Ranking antibody Fv variants against a Pseudomonas DUF4440 domain-containing protein

The starting design is an antibody Fv that sits across helices, strands and loops of a DUF4440 domain-containing protein from Pseudomonas. Every structure and binding outcome here is a computer prediction, with nothing measured.

Target: MKISKACLEPVIHALEASLLERKTRLDRDMLTRLLAQDFVEFGAEGIAWNRSQTIDALLVQDFVQRQITDFQIRILSEKVVLATYRCTVDSPSGTRDSLRSSIWRRLGVDWQMAFHQGTTRAAEI

Starting design: VH: QVQLVQSGAEVKKPGASVKVSCKAFGYDSDIYAIHWVRQAPGQGLEWVGWIIRVDGETNYAQKFQGRVTMTRDTSISTAYMELSRLRSDDTAVYYCARRELGTPLIDIWGQGTMVTVSS VL: DIQMTQSPSSVSASVGDRVTIACRASESINKNLNWYQQRPGKAPQLLIYAASSLHSGVPSRFSGSGSGTDFTLTINSLQPEDFATYYCQQLKSDPLTFGGGTKLEIK

Predicted starting complex, target first:
């Protein structure tokens, strides 16, 4: 049986969205379950962060509401999914956009994010 | 709208094997695990194991390791649980249940299959 | 293995009553807890997932709370259809384990 994109996309979308929720971002145990043991994030300053470093940073950051649009997946294998989307940050100083990618990997009955990177879009003049 | 329908009741002698089927009806895809849970008469619920539909990966409770085999036939949307070397204390209703991978949602259950082991 | 202990094992109550059922894990399971309702002769049905989230179609008189080791299912304003057996289940790690059940009987 081949994995249906139409069935899997909402599941991966919900997992990605859960990482943007206030309750998740304040909960070390939820973050630890959603991120793979070998998780890597490439930060905007060109620094790689592992799972514990990413979780520690998230737990101390002020919460900022983010919105996902244009969410799509590409099924790379039975256990590996690429997610791509636009992320919009709501702030008093205006709207900022980034393009995001994540690799989600299945481990048993769980999906975990193994990789994340965002690319900030330049402001339009 | 997804429904799980299990095979009918079975009566077995000690030492025999039983194979219970669990067929999915409605729109169904490959993103689910099938859990197997049993319930002895008048008793609570006991997890037996799970099988991942897309690739056949399994995990069994240690109590059943070596006696249980879970398989699936994706062409007919059916999962199977086979339990060998049956004992009287294997008498139970056996349920299959669908879990959406990556979530805690074990939300669609089969009707149950009574397996009676008696001499 | 994570052991789940439910109390009480049975409760007698009347329609309109408020009922509270407790579930305790032998170690922290964070919020990895489901609650199920099982009517006689029927399969379990999911009521609450992630300790406190109501499953689709479940009446709002059901609520769940707790984190770590101590969890509670509360039924407000008991209805005739609520007389059943209730099970908690941890999903932190395999093997998945259930509480022993709480039978809710009509007084």

Binder residues are marked HC (heavy chain) or LC (light chain), and unmarked residues belong to the target. Numbering is sequential along each chain, not an antibody scheme.

CDR-H1 lies against the target's M1, I3, C7 and L8. HC W50, HC I52, HC R99 and HC L101 surround V109, while HC D55 and HC E57 pair with R106. On the other chain, LC N30 hydrogen-bonds to D29, and LC N32 and the backbone of LC L91 to R33. Each step mutates the running best, initially this design.

1. The HC D30I plus HC L101F variant looks like a far worse predicted binder than the running best. HC D30 touches M1 and I3 and hydrogen-bonds to the I3 backbone, while HC L101 rests on V109. The variant cannot be placed reliably, so it offers no contacts to compare. A lost hydrogen bond or crowding by the phenyl ring could be responsible.

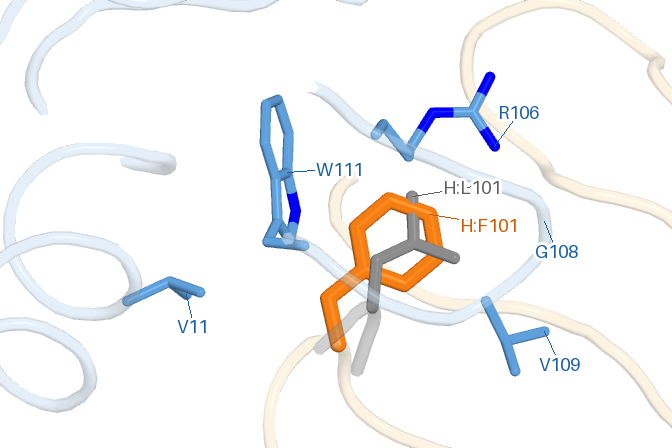
HC L101F near target V11, V109 and W111, with the old side chain gray, the new one orange and target residues blue. Here and below, any dashes link polar atoms that lie close in one sampled model; the text goes by what most predictions agree on, which may be fewer bonds.

2. Here's what HC S29L, HC W50V and HC E57Y do to this binder: they sharply lower predicted affinity. Beforehand, HC S29 meets C7, HC W50 covers G108 and V109, and HC E57 forms salt bridges with K79 and R106. No dependable pose emerges afterward. Removing a broad ring and a complementary charge plausibly hurts, but the effects cannot be separated.

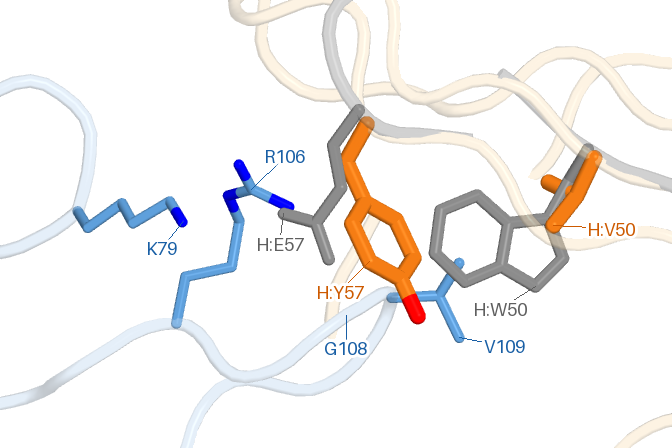
HC E57Y and HC W50V laid onto the earlier pose, with target K79, R106, G108 and V109.

3. HC S29T with HC L101F, and the predicted consequence for complex formation: a large loss. The original residues contact C7 and V109 respectively, and the variant's placement is uncertain. Sharing HC L101F with step 1 makes the phenylalanine a suspect, though it is never tested alone. The start remains the running best.

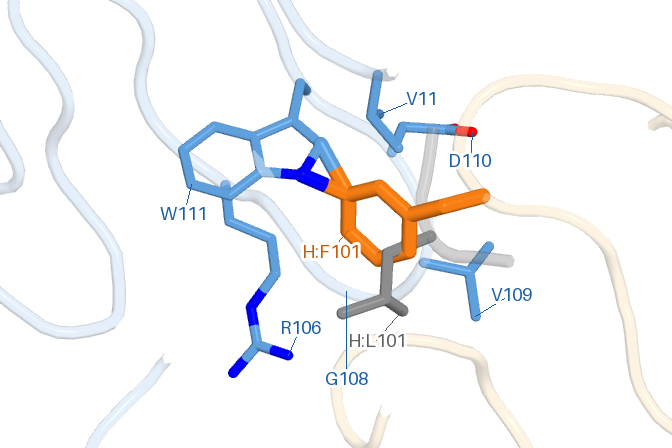
HC L101F with target V11, R106, V109, D110 and W111.

4. Let's talk about LC N32Y. It is predicted to help binding greatly, and it becomes the running best. The asparagine's hydrogen bond to R33 gives way to tyrosine packing against that residue. An aromatic ring offers arginine a broad surface, which probably explains the gain. Elsewhere, HC D30 gains a backbone hydrogen bond with K2 and HC T103 reaches V11, while LC N30 stops packing against D29.

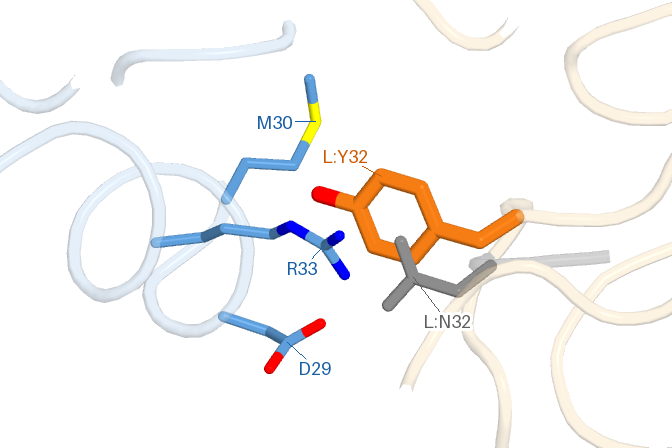
LC N32Y with target D29, M30 and R33.

5. The variant with HC D30N, LC N30S and LC K31Y looks like a better predicted binder, and all three mutations carry forward. HC N30 leans on M1, where the aspartate bonded to the K2 backbone. LC S30 turns a glancing contact into a hydrogen bond with D27. LC Y31 lies against K23 and M30, whereas the lysine had no lasting partner. HC I31 also regains C7 and L8, and LC S28 bonds to D29. Fuller CDR-L1 contact is a plausible reason, but the credit belongs to the set.

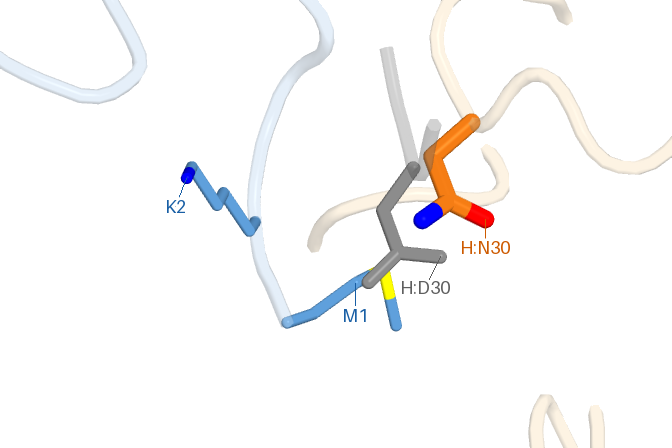
HC D30N with target M1 and K2.

6. Here's what HC Y27W does: it leaves predicted affinity about the same, so it is not kept. HC Y27 touches C7 in the starting design but has no stable contact by now, and tryptophan finds none either. HC I31 loses its C7 contact at no evident cost. A larger ring seems to have little to work with here.

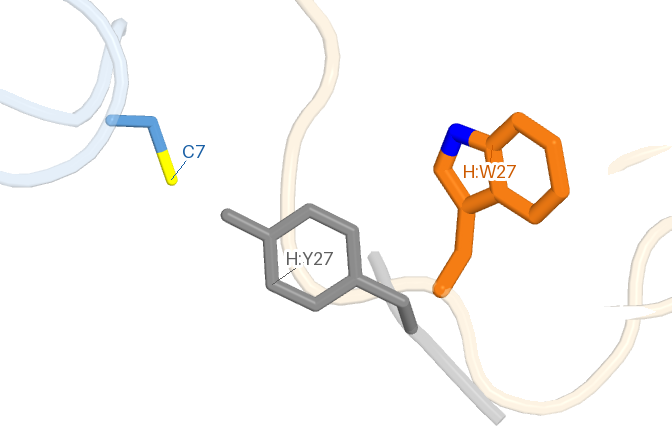
HC Y27W with target C7.

7. For HC I31T with LC L91D, the computed consequence for binding is a gain, giving a new running best. HC I31 touches I3, C7 and L8, while threonine keeps only I3. LC D91 retains the leucine's backbone hydrogen bond to R33. HC V54 picks up E78, but HC E100 loses V11 and LC K92 loses a backbone bond to R33. These contacts don't readily explain the improvement. Negative charge near R33 might help, though no variant isolates it.

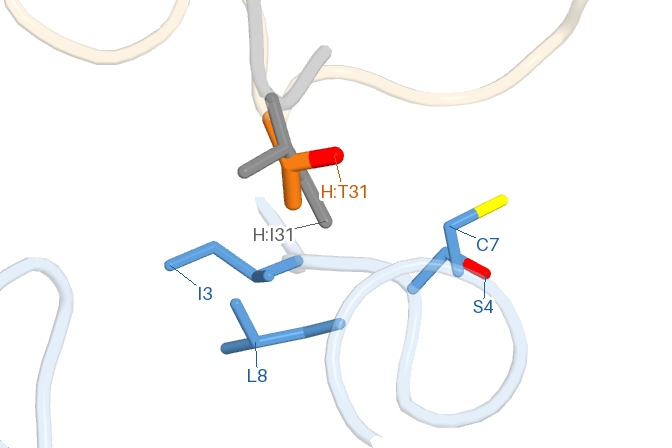
HC I31T with target I3, S4, C7 and L8.

8. Let's take HC S29F with HC E57D. The pair badly hurts predicted binding and is dropped. HC F29 keeps the serine's C7 contact and adds S4, but HC D57 only grazes R106, giving up the glutamate's salt bridges to K79 and R106. Aspartate has the same charge and is one methylene shorter, so reach probably matters. HC V54 and HC T74 also lose M1, and the bulky phenylalanine may share the blame.

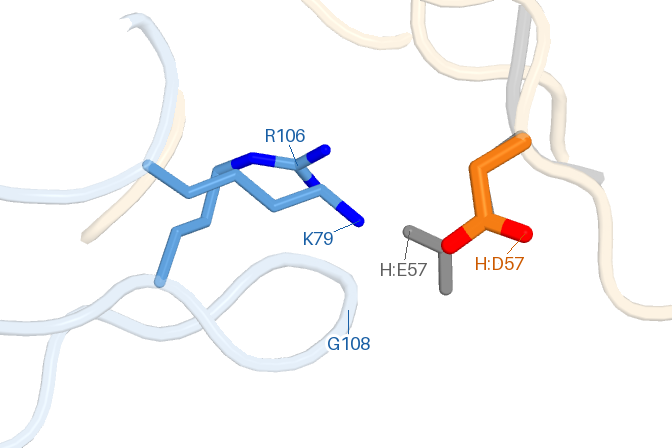
HC E57D with target K79, R106 and G108.

9. The variant with HC I52Q, HC T103W and LC Y31D looks far worse than the running best in predicted binding. HC I52 normally sits against R106 and V109, HC T103 against V11, and LC Y31 against K23 and M30. With no trustworthy structure for the variant, lost nonpolar packing, crowding near V11 and repulsion from the acidic D27/D29 patch are all just candidates.

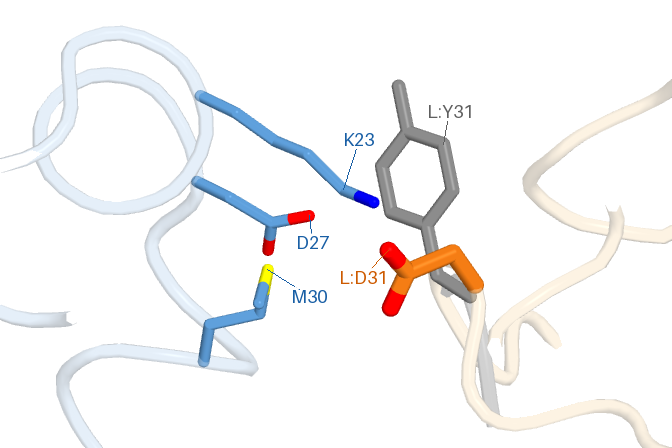
LC Y31D laid onto the earlier pose, with target K23, D27 and M30.

10. Here's what HC Y27T and HC G102F do: they cut expected affinity steeply. HC Y27 only brushes C7, whereas HC G102 makes a main-chain hydrogen bond with the V109 backbone. The variant has no convincing binding mode. Glycine lets backbones approach closely, so adding a phenyl ring there is the likelier culprit, although the pair cannot prove it.

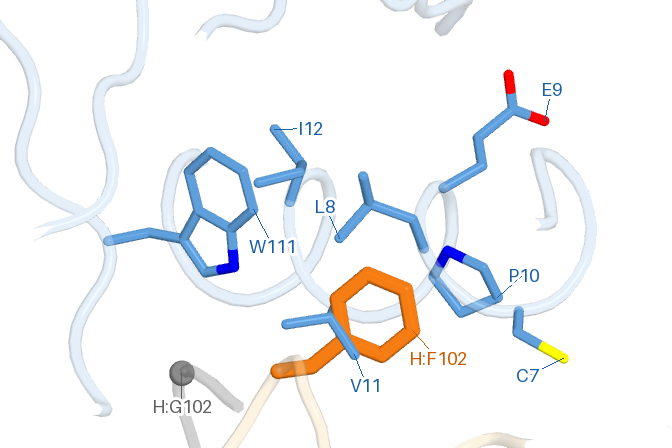
HC G102F laid onto the earlier pose, with target C7 through I12 and W111.

11. HC R99M, HC L101N and LC Y31D, and their modelled effect on complex formation: a large loss. The binder adopts a different pose. Both original HC residues press on V109, but HC M99 merely skims V109 and D110, and HC N101 holds no consistent contact. LC D31 exchanges the tyrosine's packing on K23 and M30 for a spot near the like-charged D29. Any benefit from removing the repulsion between HC R99 and R33 appears outweighed.

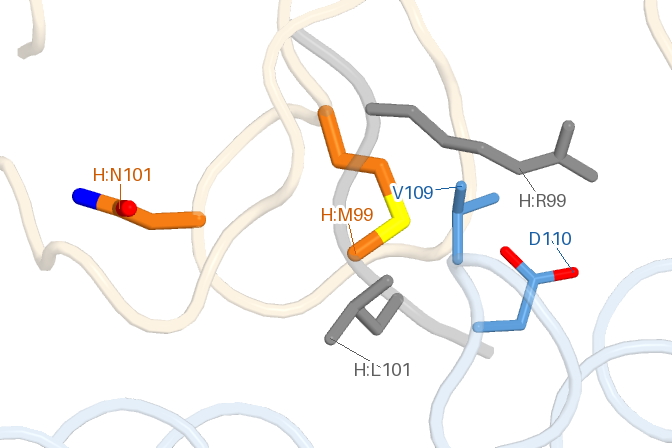
HC R99M and HC L101N with target V109 and D110, the old binder laid onto the new pose.

12. Let's look at HC T103S. It hurts predicted binding, so threonine stays. HC T103 rests on V11, and serine has no persistent target contact. Since serine keeps the hydroxyl and lacks only a methyl group, that small nonpolar contact seems to be what counts.

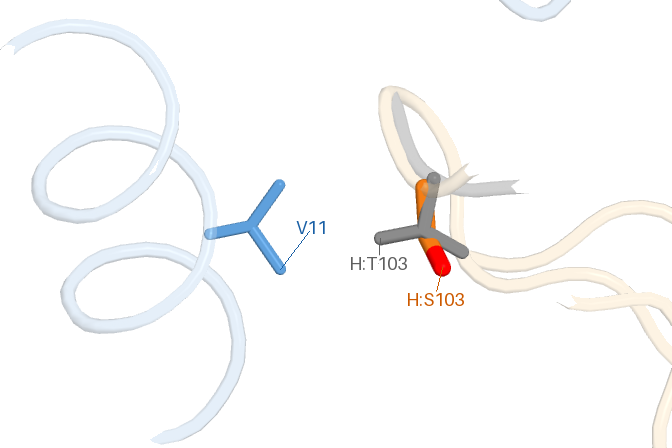
HC T103S with target V11.

13. The HC N30L variant looks like neither a better nor a worse predicted binder, and the running best stands. Asparagine touches M1 and I3 and hydrogen-bonds to the K2 backbone, while leucine simply lies against K2. HC V54 and HC T74 lose M1 too. The target's N-terminal loop apparently tolerates different arrangements.

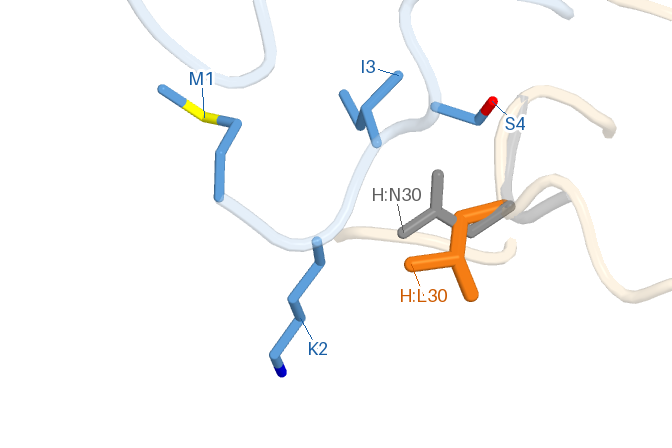
HC N30L with target M1, K2, I3 and S4.

14. Here's what HC N30S does: it keeps predicted affinity roughly unchanged, and it is not carried forward. Serine preserves the hydrogen bond to the K2 backbone but gives up packing with M1 and I3. As in step 13, that packing seems to contribute little.

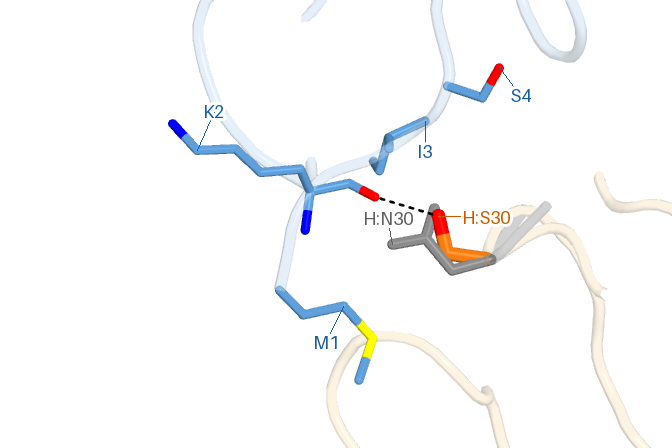
HC N30S with target M1 through S4.

15. For HC R99L with LC S30R, the predicted consequence for complex formation is a heavy loss. HC R99 contacts V109 despite sitting near R33, and LC S30 hydrogen-bonds to D27. The variant's position is too uncertain to read. Both replacements of HC R99 fall in much worse variants, but always alongside other mutations, and here a long arginine may simply not fit the serine's space.

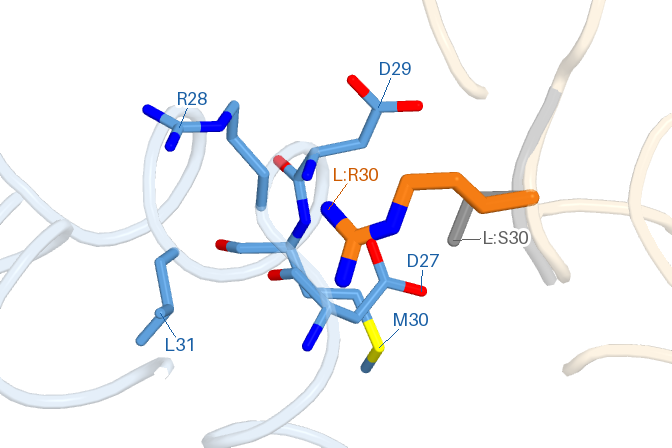
LC S30R laid onto the earlier pose, with target D27, R28, D29, M30 and L31.

The overall best is the step 7 design, predicted to bind far better than the start. It carries HC D30N, HC I31T, LC N30S, LC K31Y, LC N32Y and LC L91D.

Final design: VH: QVQLVQSGAEVKKPGASVKVSCKAFGYDSNTYAIHWVRQAPGQGLEWVGWIIRVDGETNYAQKFQGRVTMTRDTSISTAYMELSRLRSDDTAVYYCARRELGTPLIDIWGQGTMVTVSS VL: DIQMTQSPSSVSASVGDRVTIACRASESISYYLNWYQQRPGKAPQLLIYAASSLHSGVPSRFSGSGSGTDFTLTINSLQPEDFATYYCQQDKSDPLTFGGGTKLEIK

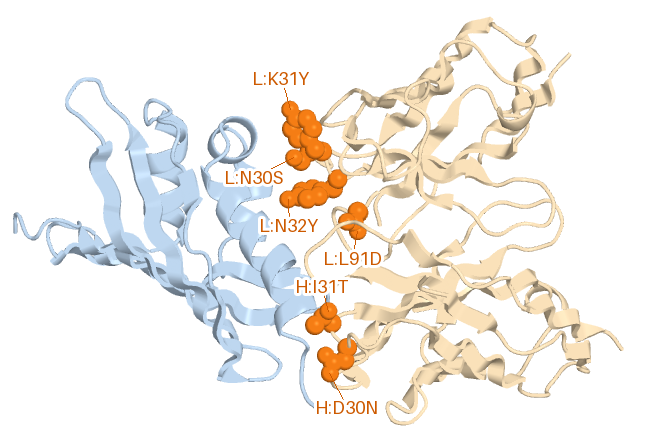
The whole final complex, with the target pale blue, the binder pale orange and side chains that differ from the start as orange spheres.

So what does this target want? The predictions most clearly favor an aromatic side chain against R33, supplied by LC Y32. They also favor LC Y31 over K23 and M30, a small hydrogen-bonding LC S30 at D27, and acidic LC D91 together with HC T31, though these come from grouped mutations. On the heavy chain, they favor keeping the methyl of HC T103 on V11. Less directly, they support a long acidic HC E57 reaching K79 and R106, and the packing of HC W50, HC I52, HC R99 and HC L101 around V109, with HC G102 kept small.

HC position 30 is tolerant, and a bigger ring at HC position 27 adds nothing. With the caveat that these were tested in combinations, the predictions argue against aromatic bulk at HC positions 101 to 103, shortening or neutralizing HC E57, replacing HC R99 just because it is near another positive charge, and putting an acid at LC position 31 beside D29.